# Antibody variants against an aldo/keto reductase family protein

The target is an oxidoreductase of the aldo/keto reductase family from Bacillota, possibly a single domain of it. The site is a largely helical surface with adjoining loops, rich in charged residues and tyrosines.

Target sequence: MMKMVKLNNGVEMPILGFGVFQVTDLAVAQRAVLDAIKSGYRLIDTAQAYGNEEAVGRAIKQSGIDRKELFITTKLWLTDTGYDATKKAFQASLKRLQLDYIDLYLIHQPWGDVHGSWRAMEDLYREGKIRAIGFGSNRP

Starting antibody Fv: VH: QVQLVQSGAEVKKPGASVKVSCKASGYTFTSHDIHWVRQAPGQGLEWMGYIVIRFGEAKYNEKFKGKATMTSDTSASTAYMELSSLRSDDTAVYYCARFAGTDSKGLGYWGQGTTVTVSS VL: DIVMTQSPSTLSASVGDRVTITCKASQSVYSRLAWYQQKPGKAPKLLISDATRLQSGVPSRFSGSGSGTEFTLTISSLQPDDFATYFCQQYDYEPWTFGQGTKLEIK

Folding the sequences together gives this model.
Amino acid sequence: MMKMVKLNNGVEMPILGFGVFQVTDLAVAQRAVLDAIKSGYRLIDTAQAYGNEEAVGRAIKQSGIDRKELFITTKLWLTDTGYDATKKAFQASLKRLQLDYIDLYLIHQPWGDVHGSWRAMEDLYREGKIRAIGFGSNRP
Amino acid sequence: QVQLVQSGAEVKKPGASVKVSCKASGYTFTSHDIHWVRQAPGQGLEWMGYIVIRFGEAKYNEKFKGKATMTSDTSASTAYMELSSLRSDDTAVYYCARFAGTDSKGLGYWGQGTTVTVSS
Amino acid sequence: DIVMTQSPSTLSASVGDRVTITCKASQSVYSRLAWYQQKPGKAPKLLISDATRLQSGVPSRFSGSGSGTEFTLTISSLQPDDFATYFCQQYDYEPWTFGQGTKLEIK
């Protein structure tokens, strides 16, 4: 049984998550995520800035789990704020993760052109590419 | 080519309900939201809300909460808007619409409109 | 709600004239503004998105300018096909709102 929390837009998120902060070796990151999924984790927390989204994507594929069972979080880094930059960075993250959508997409640090980034994320939400948007934690 | 084709005109009495359909073609239906816009006779345009098709989630202009219900059937590539407890001031043309594309943020594709007439 | 105010409400002009229609927002909408043309009995047609971006297939005599709270649609040389009602619309802050419209009539 997995406990869930409800986000302010009604989306349910697992409370038990696995983060990949500072796991820079891609093979190590891939194995760690796969092992976490096999152990029952369904929320996987990564970020553009962690440099390991490709490893997370490979682990998800290798797991064979139904995409709808997973809750995948990633984050926009402050170097890519603004409307156009956010859309480009999101597409790159989606490609590295090998996913069609993200469950939760966060502005990692609330600096730079936050208005532009937020509007891009709202547009991606309306396109069905993001289930929930928000501001990120600085924690690993 | 993107097309949105709406159901035909409706004449209703006050208190009834009506469900307008909007059949989409020429694109991947789940990849775009569908917006609803109304236009009362001789009046301007009023945005009613949208539905995110991939997740089946609707967001309403507060003015139309409780009046409008937006749904979709992805197997039929069709969006719906139901208006309940109709009043004479619900008489209008109702449009479905979609964003123009990847780099255009305006509503570039519109259905032909569905006239709903509410008369006592 | 962001109020979009168009001026003038009605504009009479002749073929060949240069016309401008203005749209004022009650607060900044940045550049998230569209212009539409609507003819009687027809759905609106998108002309301009993002304040200045001409939609594919729209004649180059149409142009948009402005940002923030003030926007202008310009038709450089009116053609017979241009007599219609024009609406601005902001899509920065929900609920999205339209201007009241400008009816462009033949003089």

The site spans the helical stretch from His115 to Glu127, the following loop through Arg131, and neighbours such as Lys87, Asp100 and Tyr101. Antibody residues are marked HC (heavy chain) or LC (light chain), and unmarked residues are the target's. Numbering is sequential along each chain.

All structures and effects on binding are computed, not measured. Each trial mutates the best design so far, called the reference.

## Trial 1: HC S31N/HC E57Y/LC Y30F

What happens when three loops change at once? Predicted binding is much weaker. In the reference, HC Glu57 hydrogen-bonds to Tyr125, LC Tyr30 rests against His115, and HC Ser31 grazes Glu127. The variant cannot be placed reliably, so its contacts offer no explanation.

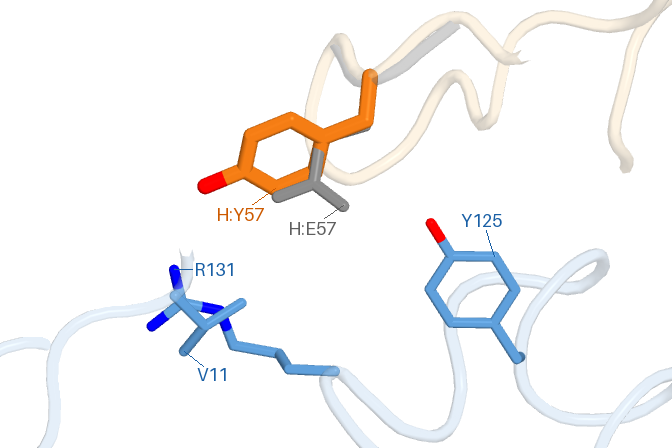
HC E57Y laid onto the reference pose near Val11, Tyr125 and Arg131, with the old side chain gray, the new one orange and the target blue. These views use one predicted model apiece and draw its polar contacts as dashes; the discussion ignores those that don't recur across predictions.

## Trial 2: HC E57Q

How does an amide compare with the acid at HC position 57? It comes out ahead in the prediction and becomes the reference. HC Gln57 keeps the hydrogen bond to Tyr125, now lies against that residue, and adds a hydrogen bond to the Arg131 backbone. Unlike glutamate, glutamine has a side chain that can donate hydrogen bonds, which probably suits this spot. The gain comes despite a lost backbone bond between HC Asp33 and Arg126.

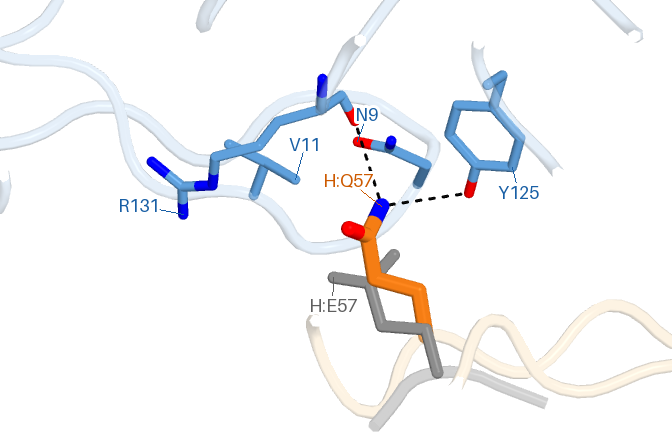
HC E57Q with Asn9, Val11, Tyr125 and Arg131.

## Trial 3: HC D33N/HC K105D

What if one charge is neutralised and another reversed? The modelled interaction gets weaker. HC Asn33 hydrogen-bonds to the backbone of Arg126, a residue the aspartate simply leaned on. HC Lys105 lay against Asp123 and formed a salt bridge with Glu127, whereas HC Asp105 makes no lasting contact. An acid likely suits that acidic patch poorly, though the two mutations are not tested separately.

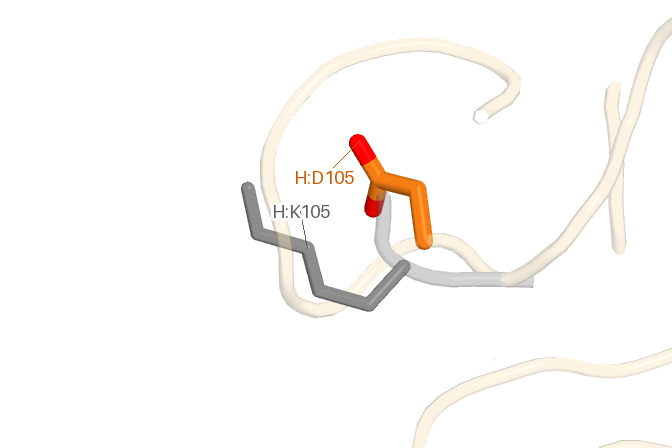
HC K105D, with the old binder laid onto the new pose and no target residue near enough to draw.

## Trial 4: HC R54Y/HC F55S/LC D92R

Where do two CDR-H2 mutations and a CDR-L3 charge reversal lead? To far lower predicted affinity, with no dependable pose. In the reference, HC Arg54 pairs with Asp100, and HC Phe55 lies across Tyr101, Gly128 and Arg131. LC Asp92 hydrogen-bonds to His115 and forms a salt bridge with Arg119. An arginine facing Arg119 could be repelled, and serine offers little packing surface, but any of the three mutations may contribute.

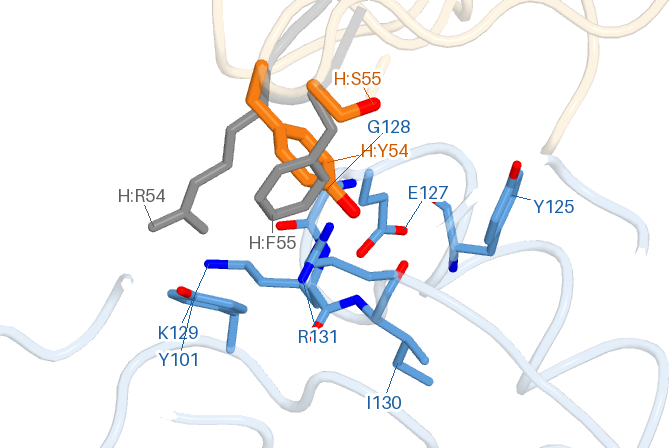
HC R54Y/HC F55S laid onto the reference pose near Tyr101, Gly128 and Arg131.

## Trial 5: HC R54A/HC F99Y

What comes of trimming an arginine and adding a hydroxyl to a ring? This pair falls behind in the prediction. HC Ala54 only brushes Gly128, giving up the arginine's salt bridge to Asp100, contact with Tyr101 and hydrogen bond to the Gly128 backbone. Either ring at HC position 99 scarcely reaches Arg126, so the missing arginine is the likelier cause, although this is an inference.

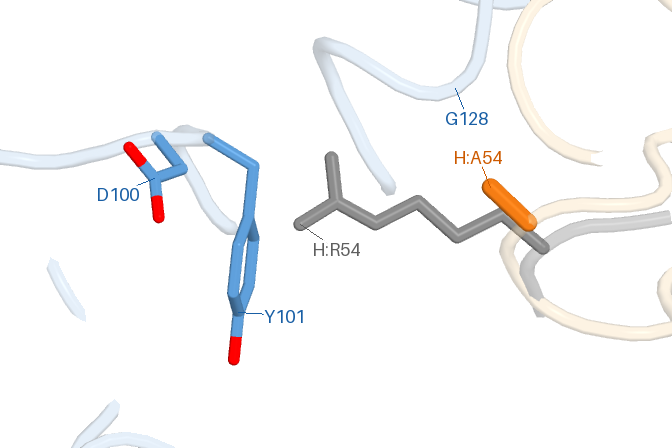
HC R54A with Asp100, Tyr101 and Gly128.

## Trial 6: HC V52M/HC K105H/LC Y30L

How does the interface respond to methionine, histidine and leucine here? The modelled interaction becomes much weaker, and no trustworthy pose emerges. The mutations replace the side chains behind several contacts: HC Val52 with Tyr125 and Arg126, HC Lys105 with Asp123 and Glu127, and LC Tyr30 with His115. Mostly neutral histidine is probably a poor substitute in a salt bridge, but its share of the loss is unknown.

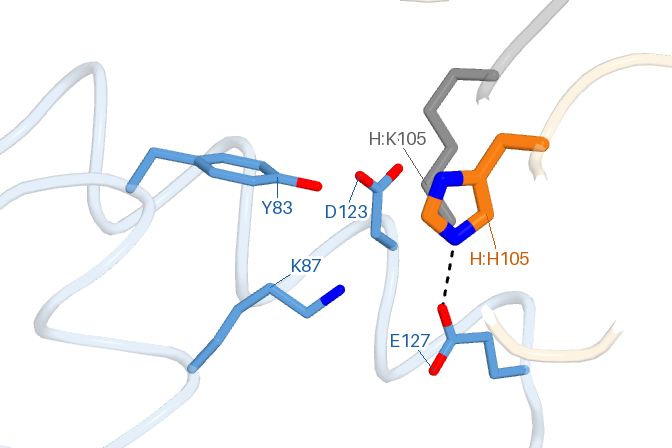
HC K105H with Tyr83, Lys87, Asp123 and Glu127.

## Trial 7: HC F99E

What does glutamate at HC position 99 do by itself? Predicted binding is far weaker. HC Phe99 had only glancing contact with Arg126, and the variant has no reliable placement, so contacts do not explain the drop. With HC Asp33 and LC Glu94 already beside Arg126, another acid may concentrate too much negative charge in this design.

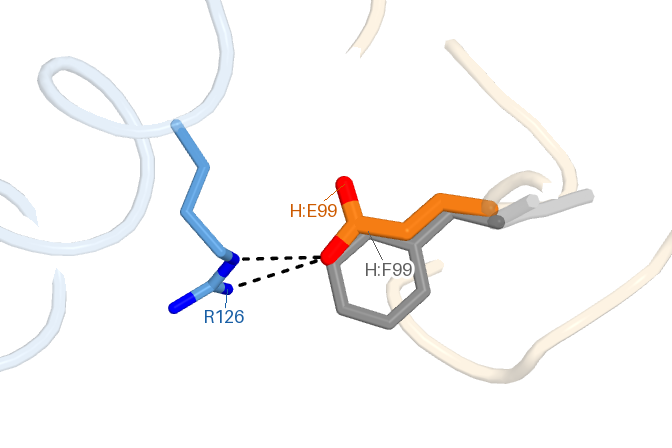
HC F99E with Arg126.

## Trial 8: HC V52E/HC F55Q

What if two hydrophobic CDR-H2 residues turn polar? The variant comes out far behind in the prediction, without a credible pose. HC Val52 sat against Tyr125 and Arg126, and HC Phe55 against Tyr101, Gly128 and Arg131. Polar groups are costly to remove from water, which may make them ill suited to these packing positions.

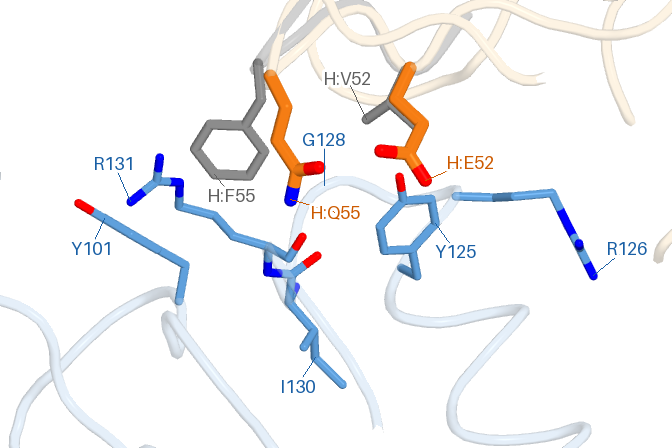
HC V52E/HC F55Q laid onto the reference pose near Tyr101, Tyr125, Arg126 and Arg131.

## Trial 9: HC D33A/LC Y93S

How do two smaller side chains fare? Predicted affinity is higher, and both mutations join HC E57Q in the reference. HC Ala33 stays against Arg126 and regains the backbone-to-backbone hydrogen bond with it. LC Ser93, like the tyrosine before it, only skims Arg119. The restored bond is a plausible reason, though neither mutation is tested alone.

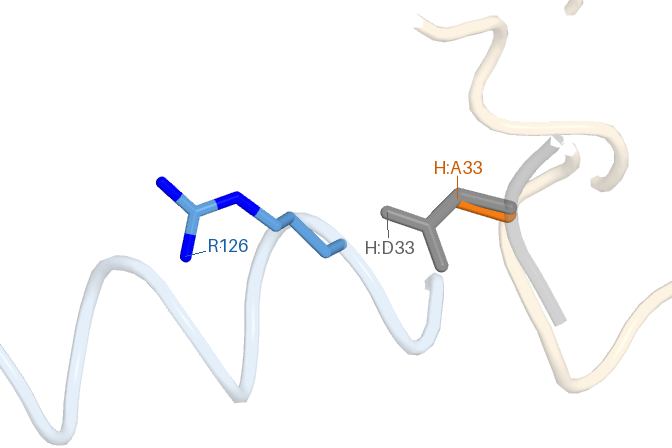
HC D33A with Arg126.

## Trial 10: HC H32F/HC I53P/HC F99E

What happens when HC F99E returns on this reference with two other mutations? The modelled interaction gets stronger, and all three are carried forward. HC Phe99 hardly reached Asp123, while HC Glu99 forms a salt bridge with Arg126, which LC Glu94 gives up. HC Lys105 gains a bridge to Glu127. HC position 32 remains marginal to Arg126 and Glu127, and HC position 53 still makes no lasting contact.

The contrast with trial 7 shows that context matters. Removing HC Asp33 may have made another acid tolerable, or the accompanying mutations may reshape the loops.

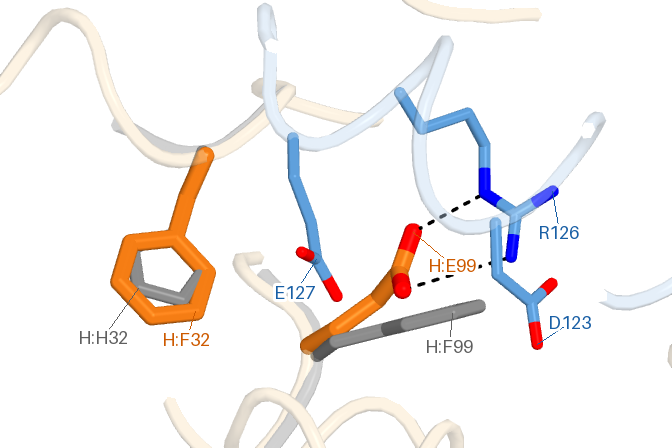
HC H32F/HC F99E with Asp123, Arg126 and Glu127.

## Trial 11: HC F32H/HC H35R

What follows from restoring one histidine and turning another into arginine? Predicted affinity is much lower. HC His32 stays as peripheral as the phenylalanine was. HC Arg35 puts a positive charge close to Arg126, which HC His35 only grazed, and Arg126 switches its salt bridge from HC Glu99 back to LC Glu94. Repulsion is a likely contributor, though the reversion may also matter.

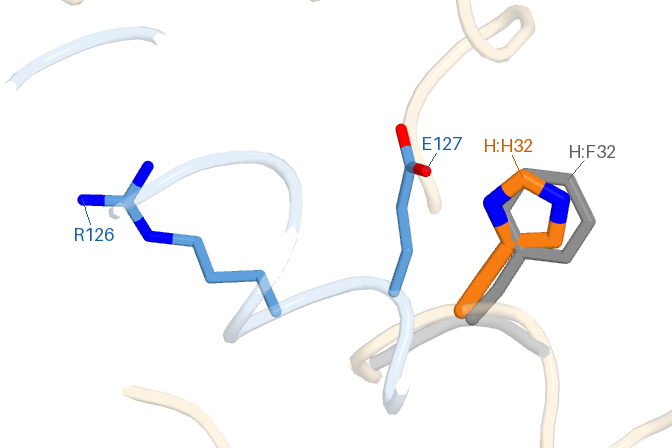
HC F32H with Arg126 and Glu127.

## Trial 12: HC H35K

How does lysine alone behave at HC position 35? It comes out behind in the prediction. The histidine's faint contact gives way to a positive charge near Arg126, and a salt bridge gained between HC Arg54 and Asp100 does not make up the difference. Together with trial 11, this suggests that a cation is unwelcome here.

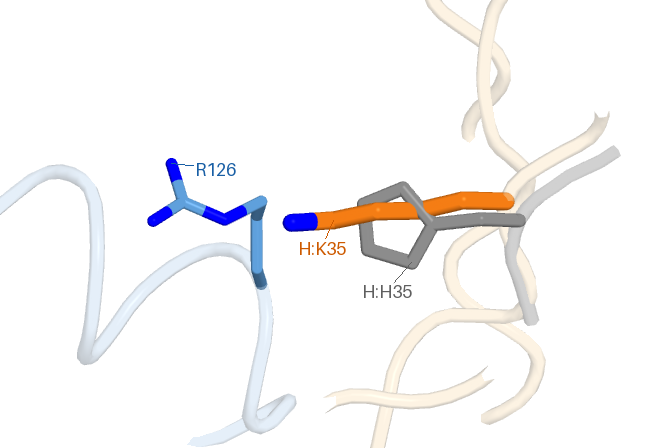
HC H35K with Arg126.

## Trial 13: HC T30S/HC V52Y/HC T102W

What do a serine and two large aromatics bring? Much weaker predicted binding, with the pose left uncertain. In the reference, HC Thr102 contacts Glu127 and hydrogen-bonds through its backbone to Lys87, HC Val52 fits against Tyr125 and Arg126, and HC Thr30 sits at the fringe. The rings may be too bulky, but no single mutation can be blamed.

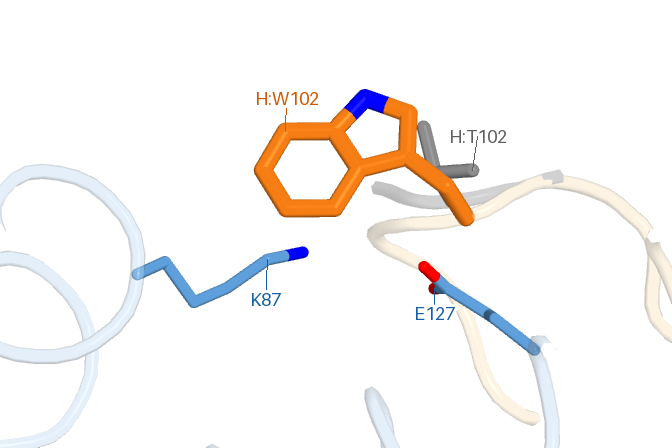
HC T102W laid onto the reference pose near Lys87 and Glu127.

## Trial 14: HC F55M/HC E99D/HC T102Q

What if three side chains change shape but keep their broad chemistry? The modelled interaction is far weaker. HC Met55 keeps Gly128 and Arg131 but loses Tyr101. HC Asp99 no longer pairs with Arg126, perhaps because it is too short, and HC Gln102 loses the contacts with Lys87 and Glu127. HC Gln57 also loses its packing with Tyr125 and its bond to Arg131, so the cause may be shared.

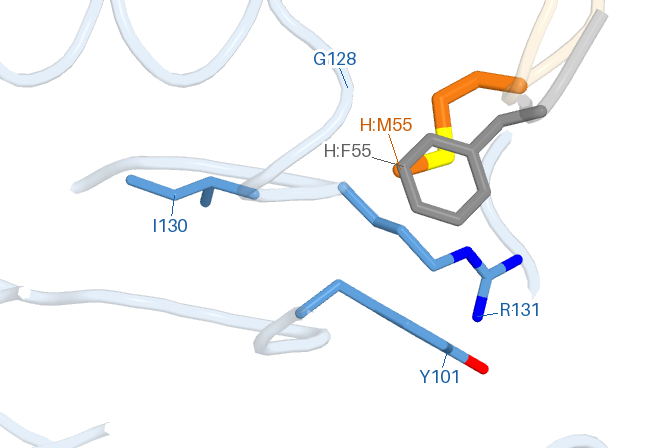
HC F55M with Tyr101, Gly128, Ile130 and Arg131.

## The best design

The trial 10 variant ranks highest, with a confidently modelled interface and far stronger predicted binding than the start. It carries HC H32F/HC D33A/HC I53P/HC E57Q/HC F99E/LC Y93S.

Final sequence: VH: QVQLVQSGAEVKKPGASVKVSCKASGYTFTSFAIHWVRQAPGQGLEWMGYIVPRFGQAKYNEKFKGKATMTSDTSASTAYMELSSLRSDDTAVYYCAREAGTDSKGLGYWGQGTTVTVSS VL: DIVMTQSPSTLSASVGDRVTITCKASQSVYSRLAWYQQKPGKAPKLLISDATRLQSGVPSRFSGSGSGTEFTLTISSLQPDDFATYFCQQYDSEPWTFGQGTKLEIK

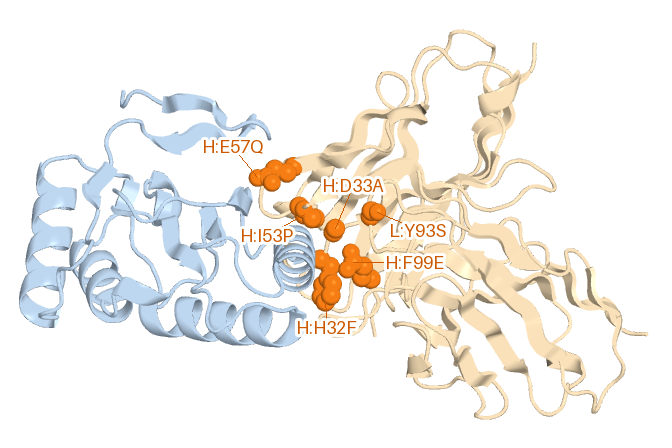
The whole final complex, with the target pale blue, the binder pale orange and side chains that differ from the start as orange spheres.

## What this target wants from a binder

The predictions favor an interface built around Tyr125 and Arg126. HC Tyr50 and the compact HC Val52 lie against both, while the small HC Ala33 and aromatic LC Trp96 flank Arg126. Glutamate at HC position 99 supplies a salt bridge, though it is favored only alongside other mutations. Toward the adjoining loops, the preferred set is an amide at HC position 57, an aromatic ring at HC position 55 and an arginine at HC position 54.

The favored design also matches the helix's charges: HC Lys105 with Glu127, LC Arg32 with Asp123, and LC Asp92 with Arg119. LC Tyr30 covers His115, and the small HC Thr102 meets Lys87 and Glu127.

The predictions argue against a positive charge at HC position 35, and possibly against crowding acids around Arg126. With less certainty, since these mutations came in groups, they disfavor bulky or charged residues at HC position 52, larger ones at HC position 102, losing the HC Phe55 ring, and shortening or reversing the side chains that form salt bridges.